# An antibody Fv against a LytTR family transcriptional regulator

Target, a LytTR family transcriptional regulator from an Acidobacteriota bacterium, possibly a single domain of it: MRRVLEEVRSAAAPPKYLKRLAVKNASHTFILQTDEIDWIGAAGNYVELHVGRETHLIRERLSHLEQKLDPEKFARVHRSTIVRVERIKTLHPLFNGDYLIVLHTGAKLNASRIYQEKLLSLLTE

Starting Fv: VH: EVKLVESGGGLVKPGGSLKLSCTASGINVRLHEMSWVRQIPEKRLEWVASIDTEGNIYYPDSVKGRFTISRDNVRNILYLQMSSLRSEDTALYYCARRIFFEYWGQGTLVTVSS VL: DIVMTQAAFSNPVTLGTSASISCRSTKSLQRPNQPITLYWYLQKPGQSPQLLIYQVSNRASGVPDRFSSSGSGTDFTLRISRVEAEDVGVYYCAQDLGVTATFGGGTKLEIK

Computed backbone of the complex, before any changes:
């Protein structure tokens, strides 16, 4: 029984993508579910996790966090931003070939041409 | 080519009602956040109503409770129902697409006078 | 609401020279990692407003490169190099940070 359970655990793939984040503030650490996040912004050696009207900071690089997040749900849209695709309300083409993203919360984010291909493919599926 | 054409303006007494229409072509009003913006003659522009792609509706306090924005997605028409009109509502009323306010009609004049 | 303030008239300019138009907001329009939603419009006599500049510094399609704009925080400037007679009109700034969009009072371009 123990060997079967260990074999099942070792054969079970770990979660492929990050499901939770530990967020540290001045007084304590709490757990944020990635499905609560609307979008993520770069802030020097930190990233901003935008959850409704709240913003939480964690020490992380945007590119590193991008690799941990589910690429079917999150898209890098700018060198400084990642968006949760299902939170997008509208996508508006700009005159210079970029897009303006409007989220259901009303947040407005630019999507640059370099990053837009993945975003557009996810929206057409 | 985007074209917005407002109509329904006219002279109305204080306390009266008026319904404005904006006929759109070249864009689909259901796919964009659409707005009414008014211009007091030779003066400021004032946003007065928006309806977004999900049907959420927004007003400033100056017209809330008196104005109602709506749309007919089949006929591609944006409406503004105005009631309890006041002299300070006298203005040229434009419909516009809210993202940048880049498309405007020619406007329809509403005059509220005794 | 965020109040956008402009002087009613520009300093008078000679055709072919530069003009500058200022716009100030009562609250910073800057949000981290978000574009500054500040716009410039020209309203020529008898016409509807025409978008010139979006997001502080980007020209709309068909706008000549003699129009430029810069600024941050609460202070923004539209610059017109080589002013032409067709540039006559009223210039508006606007912000669309949240639910309420607000426009400046407009600045009339004066030519000597």
């Amino acid at each position: 029984m123990r060997r079967v359970l260990e074999e099942v655990r070792s054969a079970a793939a770990p979660p492929k993508y990050l499901k939770r984040l530990a967020v540290k503030n001045a007084s304590h650490t709490f757990i944020l579910q990635t499905d609560e996040i609307d979008w993520i912004g770069a802030a020097g050696n930190y990233v901003e996790l935008h959850v409704g009207r709240e913003t939480h900071l964690i020490r992380e690089r945007l590119s590193h966090l991008e690799q941990k997040l589910d690429p079917e749900k999150f898209a890098r849209v700018h060198r400084s931003t990642i968006v949760r695709v299902e939170r997008i309300k509208t996508l508006h083409p700009l005159f210079n070939g970029d897009y303006l993203i409007v989220l259901h919360t009303g947040a407005k984010l630019n999507a640059s041409r370099i990053y837009q291909e993945k975003l557009l493919s996810l929206l057409t599926e | 080519e985007v074209k917005l054409v407002e109509s329904g303006g006219g002279l109305v007494k204080p306390g009266g009602s008026l319904k404005l229409s904006c006929t759109a072509s070249g864009i689909n009003v259901r796919l964009h956040e659409m707005s009414w913006v008014r211009q007091i003659p030779e003066k400021r522009l004032e946003w007065v109503a928006s309806i977004d792609t999900e049907g959420n509706i927004y007003y400033p306090d100056s017209v809330k409770g008196r104005f109602t924005i709506s749309r007919d997605n089949v006929r591609n028409i944006l409406y503004l129902q105005m009631s309890s009109l006041r002299s300070e509502d006298t203005a040229l009323y434009y419909c516009a697409r809210r993202i940048f306010f880049e498309y405007w009609g020619q406007g329809t004049l509403v005059t509220v006078s005794s | 609401d965020i109040v956008m303030t402009q002087a009613a008239f520009s300093n008078p300019v000679t055709l072919g020279t530069s003009a500058s138009i200022s716009c100030r907001s009562t609250k910073s329009l800057q949000r981290p990692n978000q574009p500054i939603t500040l716009y410039w419009y020209l309203q020529k006599p008898g016409q509807s407003p025409q978008l010139l500049i979006y997001q502080v510094s980007n020209r709309a399609s068909g706008v000549p490169d003699r129009f430029s704009s810069s600024g941050s925080g609460t202070d923004f400037t539209l610059r017109i190099s080589r002013v032409e007679a067709e540039d006559v009109g009223v210039y508006y700034c606007a912000q669309d940070l949240g639910v309420t969009a607000t426009f400046g009072g407009g600045t009339k371009l004066e030519i000597k």

The site lies mostly on the target's strands. It includes a patch formed by W39, G41, A42 and E48, a basic edge at K89, and a largely hydrophobic stretch around H92, L94, F95 and L100, with K108 and N110 alongside. All structures and binding outcomes here are computed, and none comes from an assay.

Binder residues are marked HC (heavy chain) or LC (light chain), and unmarked residues belong to the target. Numbering is sequential along each chain. Each variant is made from the current lead and compared with it.

## CDR-L1 and the heavy-chain side of the site

The first variant is LC N33->Y. The asparagine rests on W39 and G41 and hydrogen-bonds to E48 and the A42 backbone. The mutation is predicted to improve affinity, and the variant becomes the current lead. Tyrosine gives up the bond to E48 but keeps the one to A42, and it lies across W39, G41, A42, E48 and T81. This broader coverage probably helps, as may new backbone hydrogen bonds from LC Q34 to K108 and from LC Y54 to N96.

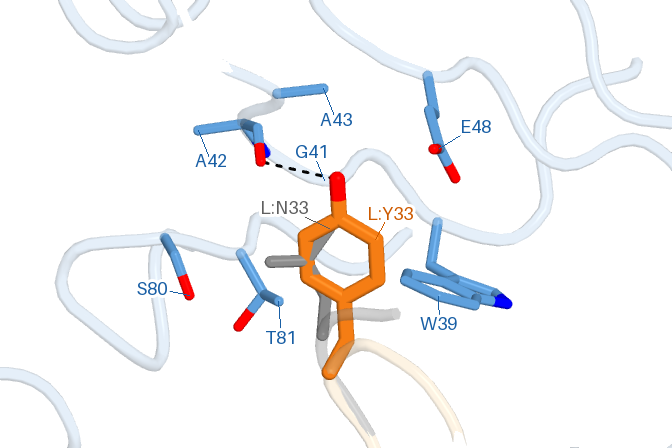
LC N33->Y beside target W39, G41, A42, E48 and T81, with the old side chain gray, the new one orange and target residues blue. Throughout, dashed lines are the polar contacts of just the one model drawn; the text counts only contacts that most of the models share.

Next is HC D52->T/LC T37->I. The aspartate forms a salt bridge with K89, while the threonine only grazes K108. With both mutations, predicted binding is severely compromised, and the lead stands. LC I37 packs against K108, but HC T52 hardly reaches K89, which pairs with HC E54 instead. Loss of the original charge pair is a plausible cause, although the two mutations cannot be separated.

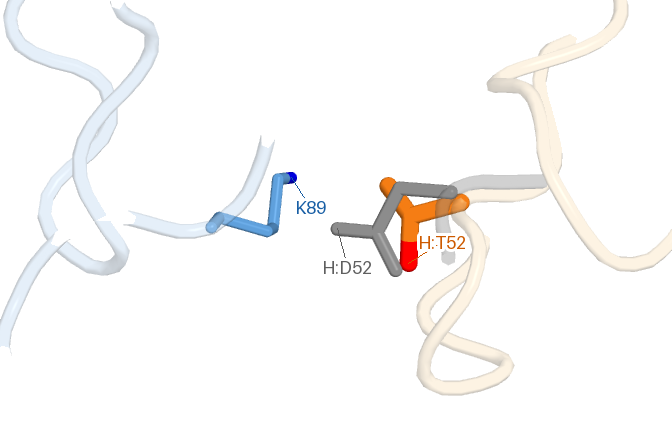
HC D52->T with target K89.

LC P32->R/Y33->N replaces a proline that has no steady target contact and returns the tyrosine, which covers the W39 patch, to asparagine. The computed binding outlook is positive, and this variant becomes the current lead. LC R32 packs on A43 and forms a salt bridge with E48. LC N33 contacts W39, G41 and T81 and hydrogen-bonds to S80 and the A42 backbone. The design now differs from the start only by LC R32, so the net gain belongs to that mutation, probably through its pairing with the acidic E48.

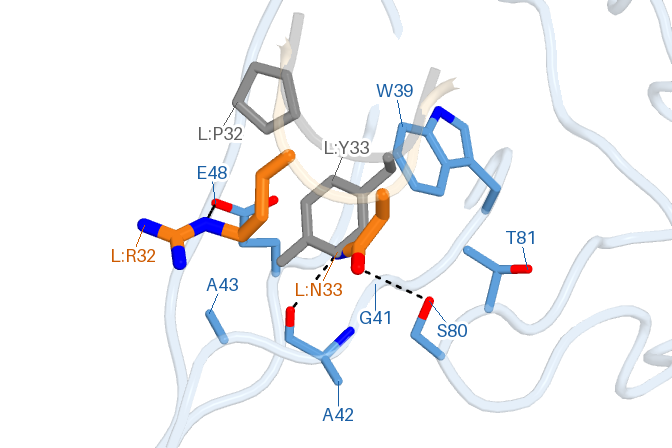
LC P32->R/Y33->N with target W39, A42, A43, E48 and S80.

HC E33->Y alters a CDR-H1 glutamate that makes no lasting contact with the target. The expectation is that it greatly weakens binding, and it is dropped. The variant cannot be placed on the target with confidence, so contacts offer no explanation. The ring may crowd neighbouring loops, or the charge may matter indirectly.

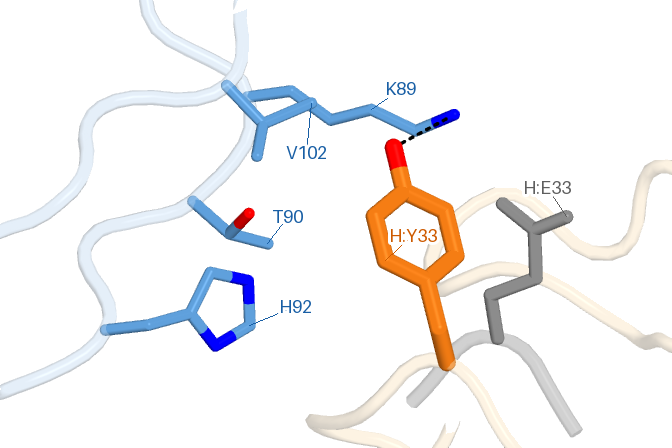
HC E33->Y with target K89, T90, H92 and V102.

## The F95 loop and CDR-H2

LC Y54->N/Q55->D changes adjacent residues. The framework tyrosine packs on L94 and F95 and hydrogen-bonds to the backbone of F95 and N96, while the glutamine hydrogen-bonds to N110. Predicted affinity falls sharply, and neither mutation is kept. LC N54 only brushes L94, LC D55 only brushes L100, and LC A60 loses its contact with F95. The shorter polar side chains seem unable to cover this hydrophobic surface or reach the former hydrogen-bond partners.

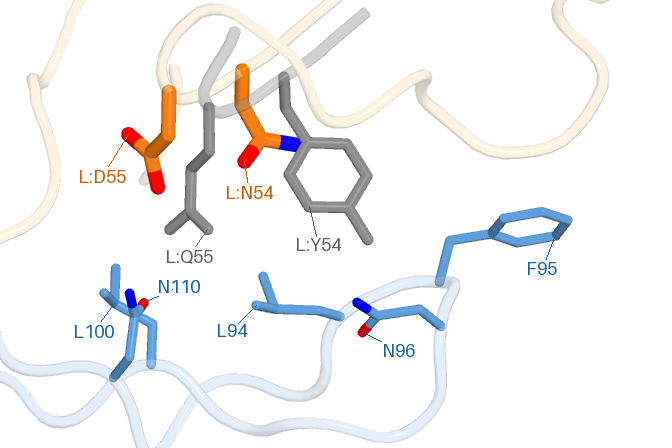
LC Y54->N/Q55->D with target L94, F95, N96 and N110.

In HC E54->M/F100->S, the glutamate being replaced lies against K89 and hydrogen-bonds to H104, and the phenylalanine packs on L94 and L100. Modelled binding is essentially untouched, so the lead stays. HC M54 packs on K89 and H104, HC D52 adds packing on K89, and HC S100 has no steady contact. Either the original side chains contribute little, or a gain at one position offsets a loss at the other.

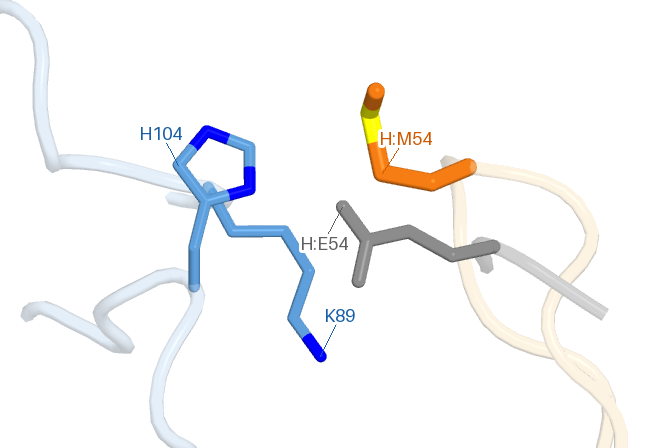
HC E54->M with target K89 and H104.

HC T53->E replaces a threonine that, in the current lead, makes only marginal contact with K89 and T90. The computed outlook is negative, and the threonine is retained. The glutamate forms a salt bridge with K89 and packs on T90, so the contacts alone do not explain the decline. A longer acid may be unfavourable between HC D52 and HC E54, which already carry negative charge.

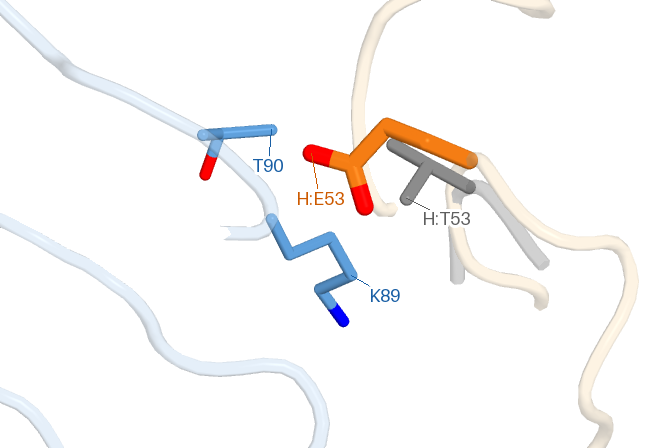
HC T53->E with target K89 and T90.

HC T53->Y/LC N33->G changes the same lightly engaged threonine, together with the asparagine that sits on the W39 patch and bonds to A42 and S80. The pair is expected to weaken binding greatly and is set aside. No reliable bound arrangement emerges. Glycine removes a well-connected side chain and may loosen CDR-L1, while tyrosine may be too bulky for CDR-H2. Either could be responsible.

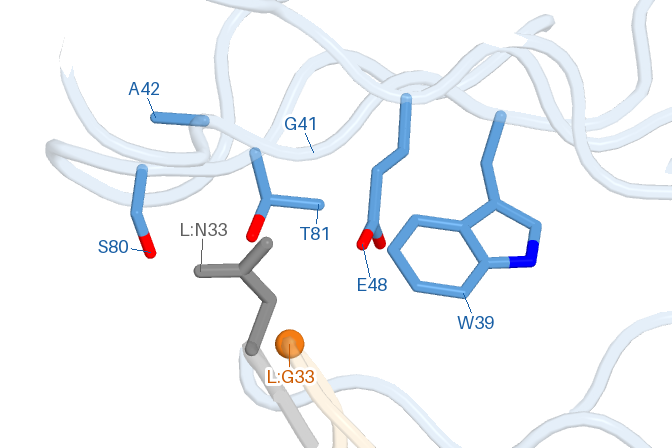
LC N33->G with target W39, G41, A42, S80 and T81.

HC T53->W changes the threonine near K89 and T90 on its own. Predicted affinity is much lower, and the lead is unchanged. The indole packs on K89 and H104, but across the interface LC P35 loses contact with K108 and L109. A large residue here may shift the whole Fv, costing more than it gains locally.

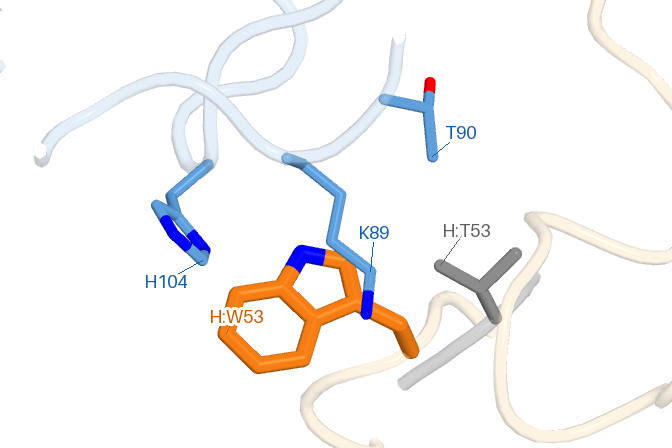
HC T53->W with target K89, T90 and H104.

HC D52->E/LC S61->I alters the salt-bridge partner of K89 and a serine that rests on F95. With these mutations, modelled binding is strongly impaired, and they are not carried forward. HC E52 still pairs with K89 and LC I61 still packs on F95, so the contacts do not account for the loss. One or both larger side chains may fit less comfortably.

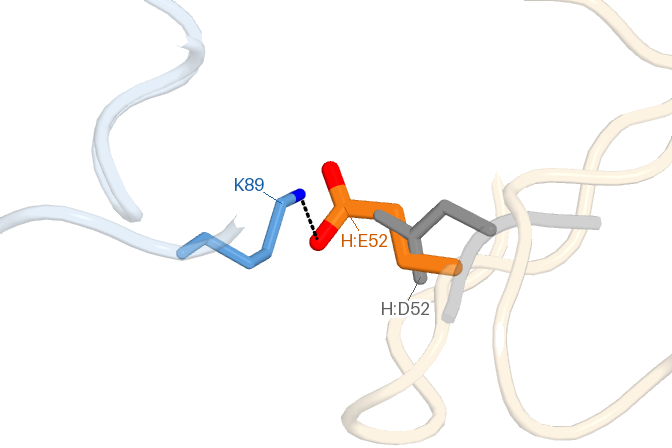
HC D52->E with target K89.

## CDR-H3 and the light-chain contacts

HC I99->Y replaces an isoleucine that packs on H92 and L100. The computed outlook is neutral, and the isoleucine stays. Tyrosine keeps those contacts and extends to V102 and K108, while HC F100 and HC E102 gain contacts with H92. However, LC D96 loses its salt bridge to K108, which may cancel the benefit of the added packing.

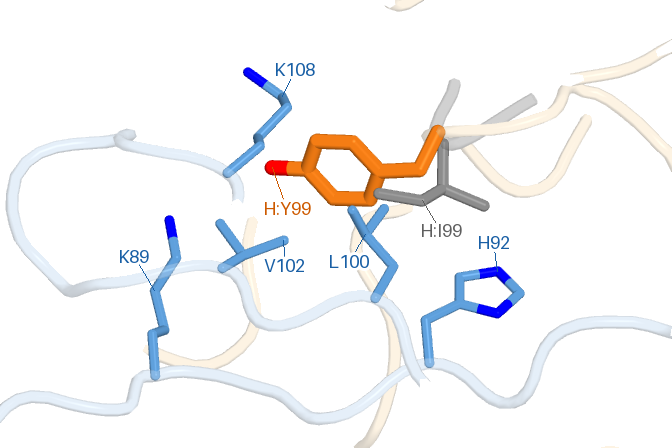
HC I99->Y with target H92, L100, V102 and K108.

LC Y54->F/Q55->H returns to the tyrosine that packs and hydrogen-bonds along the F95 loop and the glutamine that bonds to N110. Binding is expected to be far weaker, so the lead holds. The model finds no dependable placement for this variant. Phenylalanine keeps the ring but lacks the hydroxyl, and histidine may not reproduce the bond to N110. Polar contacts may therefore matter here as well as packing, though neither mutation is tested alone.

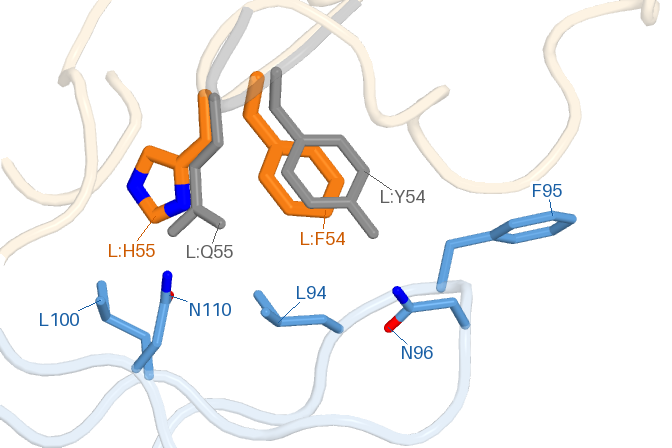
LC Y54->F/Q55->H with target L94, F95, N96 and N110.

LC R32->N/N33->R swaps the arginine paired with E48 and the asparagine bonded to A42 and S80. Predicted affinity drops steeply, and the swap is not kept. LC N32 contacts E48 through a hydrogen bond in place of the salt bridge. LC R33 retains W39, G41 and the A42 backbone, but loses S80 and T81 and does not pair with E48. The positive charge appears useful only where it can meet the acid.

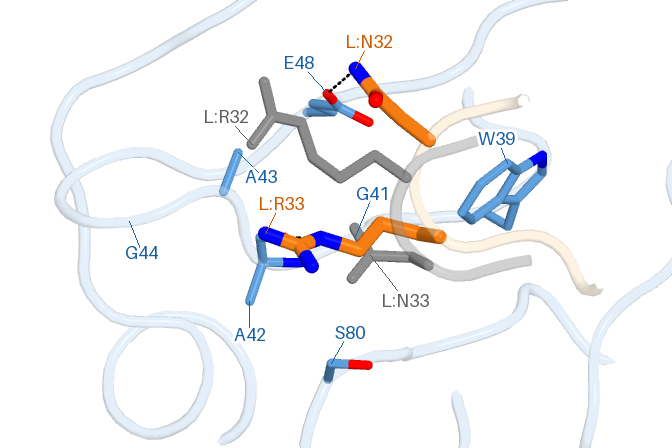
LC R32->N/N33->R with target W39, G41, A42, E48 and S80.

HC F100->L/LC G98->D changes the phenylalanine on L94 and L100 and a CDR-L3 glycine with no stable target contact. Modelled binding improves, and the variant becomes the current lead with both mutations. HC L100 packs on L94 and F95, while LC D98 still has no steady partner. Leucine may fit this hydrophobic surface better, or aspartate may influence the loop's shape or charge. The credit cannot be assigned to either alone.

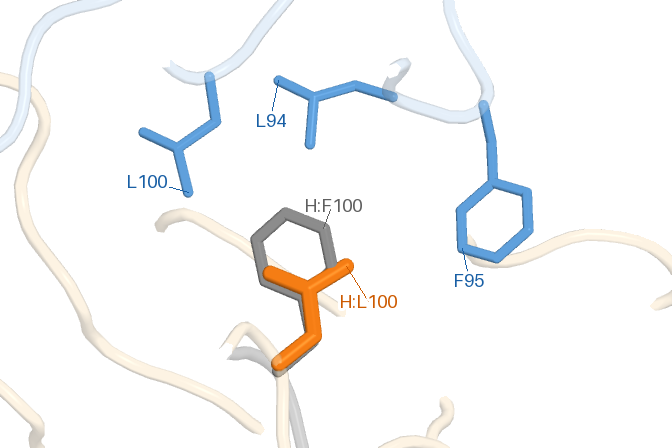
HC F100->L with target L94, F95 and L100.

HC I99->V shortens the isoleucine that contacts H92 and L100. The computed outlook is about the same, and the lead is retained. Valine keeps H92 and loses L100. Together with the tyrosine result, this suggests that the position tolerates a range of sizes.

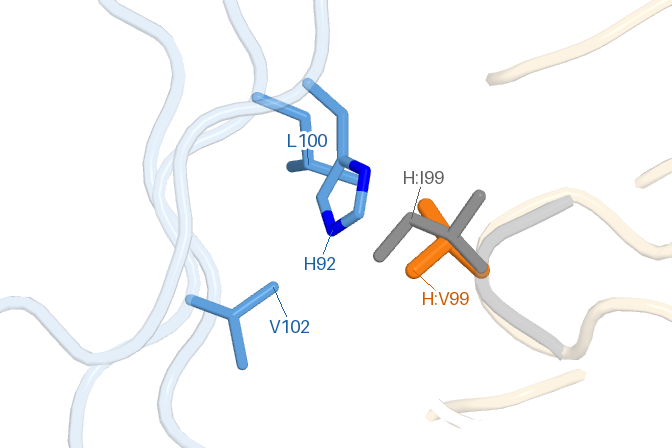
HC I99->V with target H92, L100 and V102.

## The K89 and K108 contacts

HC D52->L/T53->R replaces the aspartate paired with K89 and the threonine, which now packs on T90. The pair is expected to weaken binding and is dropped. HC L52 scarcely meets K89, and HC R53 only skims K89 and T90. HC E54 also loses its bond to H104, and HC I99 its contact with L100. Removing an acid and adding a base beside a lysine probably makes a poor electrostatic match.

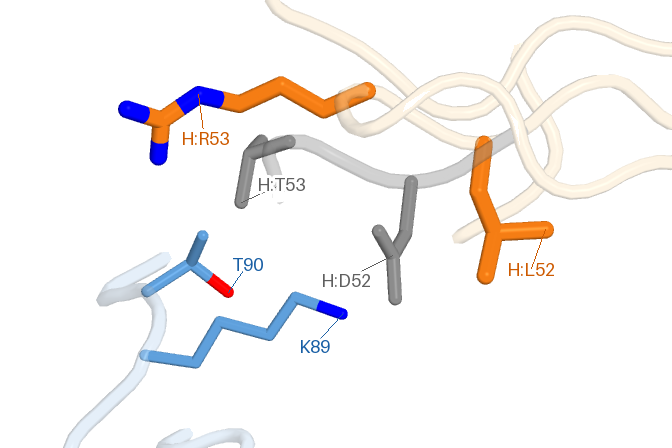
HC D52->L/T53->R with target K89 and T90.

LC A60->E/D96->E changes an alanine that packs on F95 and an aspartate that holds K108 through a salt bridge and a backbone hydrogen bond. Predicted affinity is greatly reduced, and the lead stands. The bound position is too uncertain to give contacts. A charge beside the hydrophobic F95 may be unfavourable, and the longer acid may misalign with K108.

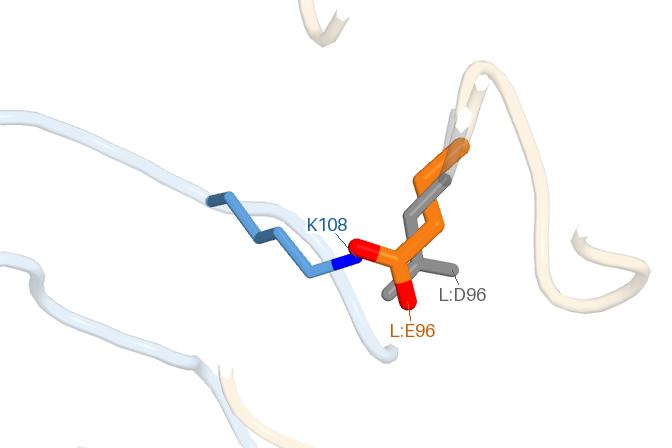
LC D96->E with target K108, the variant laid onto the earlier design's pose.

## What the target wants from a binder

The best design carries HC F100->L and LC P32->R/G98->D. It is predicted to bind far better than the start, and its interface is modelled with confidence.

Final Fv: VH: EVKLVESGGGLVKPGGSLKLSCTASGINVRLHEMSWVRQIPEKRLEWVASIDTEGNIYYPDSVKGRFTISRDNVRNILYLQMSSLRSEDTALYYCARRILFEYWGQGTLVTVSS VL: DIVMTQAAFSNPVTLGTSASISCRSTKSLQRRNQPITLYWYLQKPGQSPQLLIYQVSNRASGVPDRFSSSGSGTDFTLRISRVEAEDVGVYYCAQDLDVTATFGGGTKLEIK

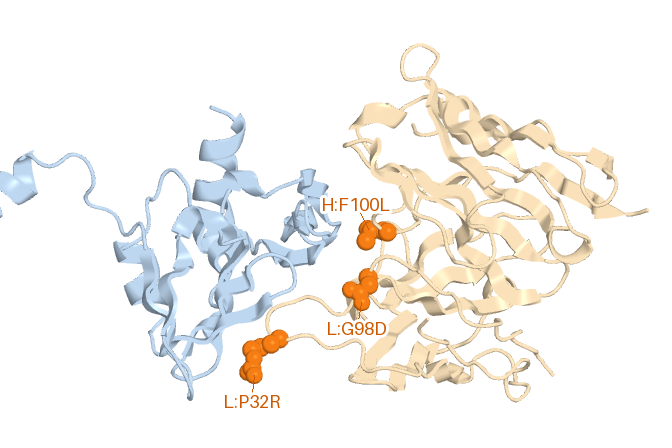
The final complex, with the target pale blue, the binder pale orange and side chains that differ from the start as orange spheres.

The predictions favor specifically placed charges around a hydrophobic centre. The clearest gain is arginine at LC 32, facing E48. Beside it, LC 33 needs to cover W39 and G41 and bond to the A42 backbone. Asparagine does so in the best design, and tyrosine is favored when LC 32 is proline. Aspartates at HC 52 and LC 96 pair with K89 and K108, and both appear worth keeping, although each is replaced only alongside another mutation.

Around L94, F95 and N110, the predictions favor tyrosine at LC 54, glutamine at LC 55 and small residues at LC 60 and LC 61, again on evidence from paired mutations. Leucine at HC 100 is favored in combination with aspartate at LC 98, while HC 99 accepts isoleucine, valine or tyrosine.

The changes to avoid are large or charged residues at HC 53, tyrosine at HC 33, and moving the CDR-L1 arginine away from E48. Added contacts, even a new salt bridge, do not by themselves raise predicted affinity, so each substitution is best judged by its effect on the whole interface.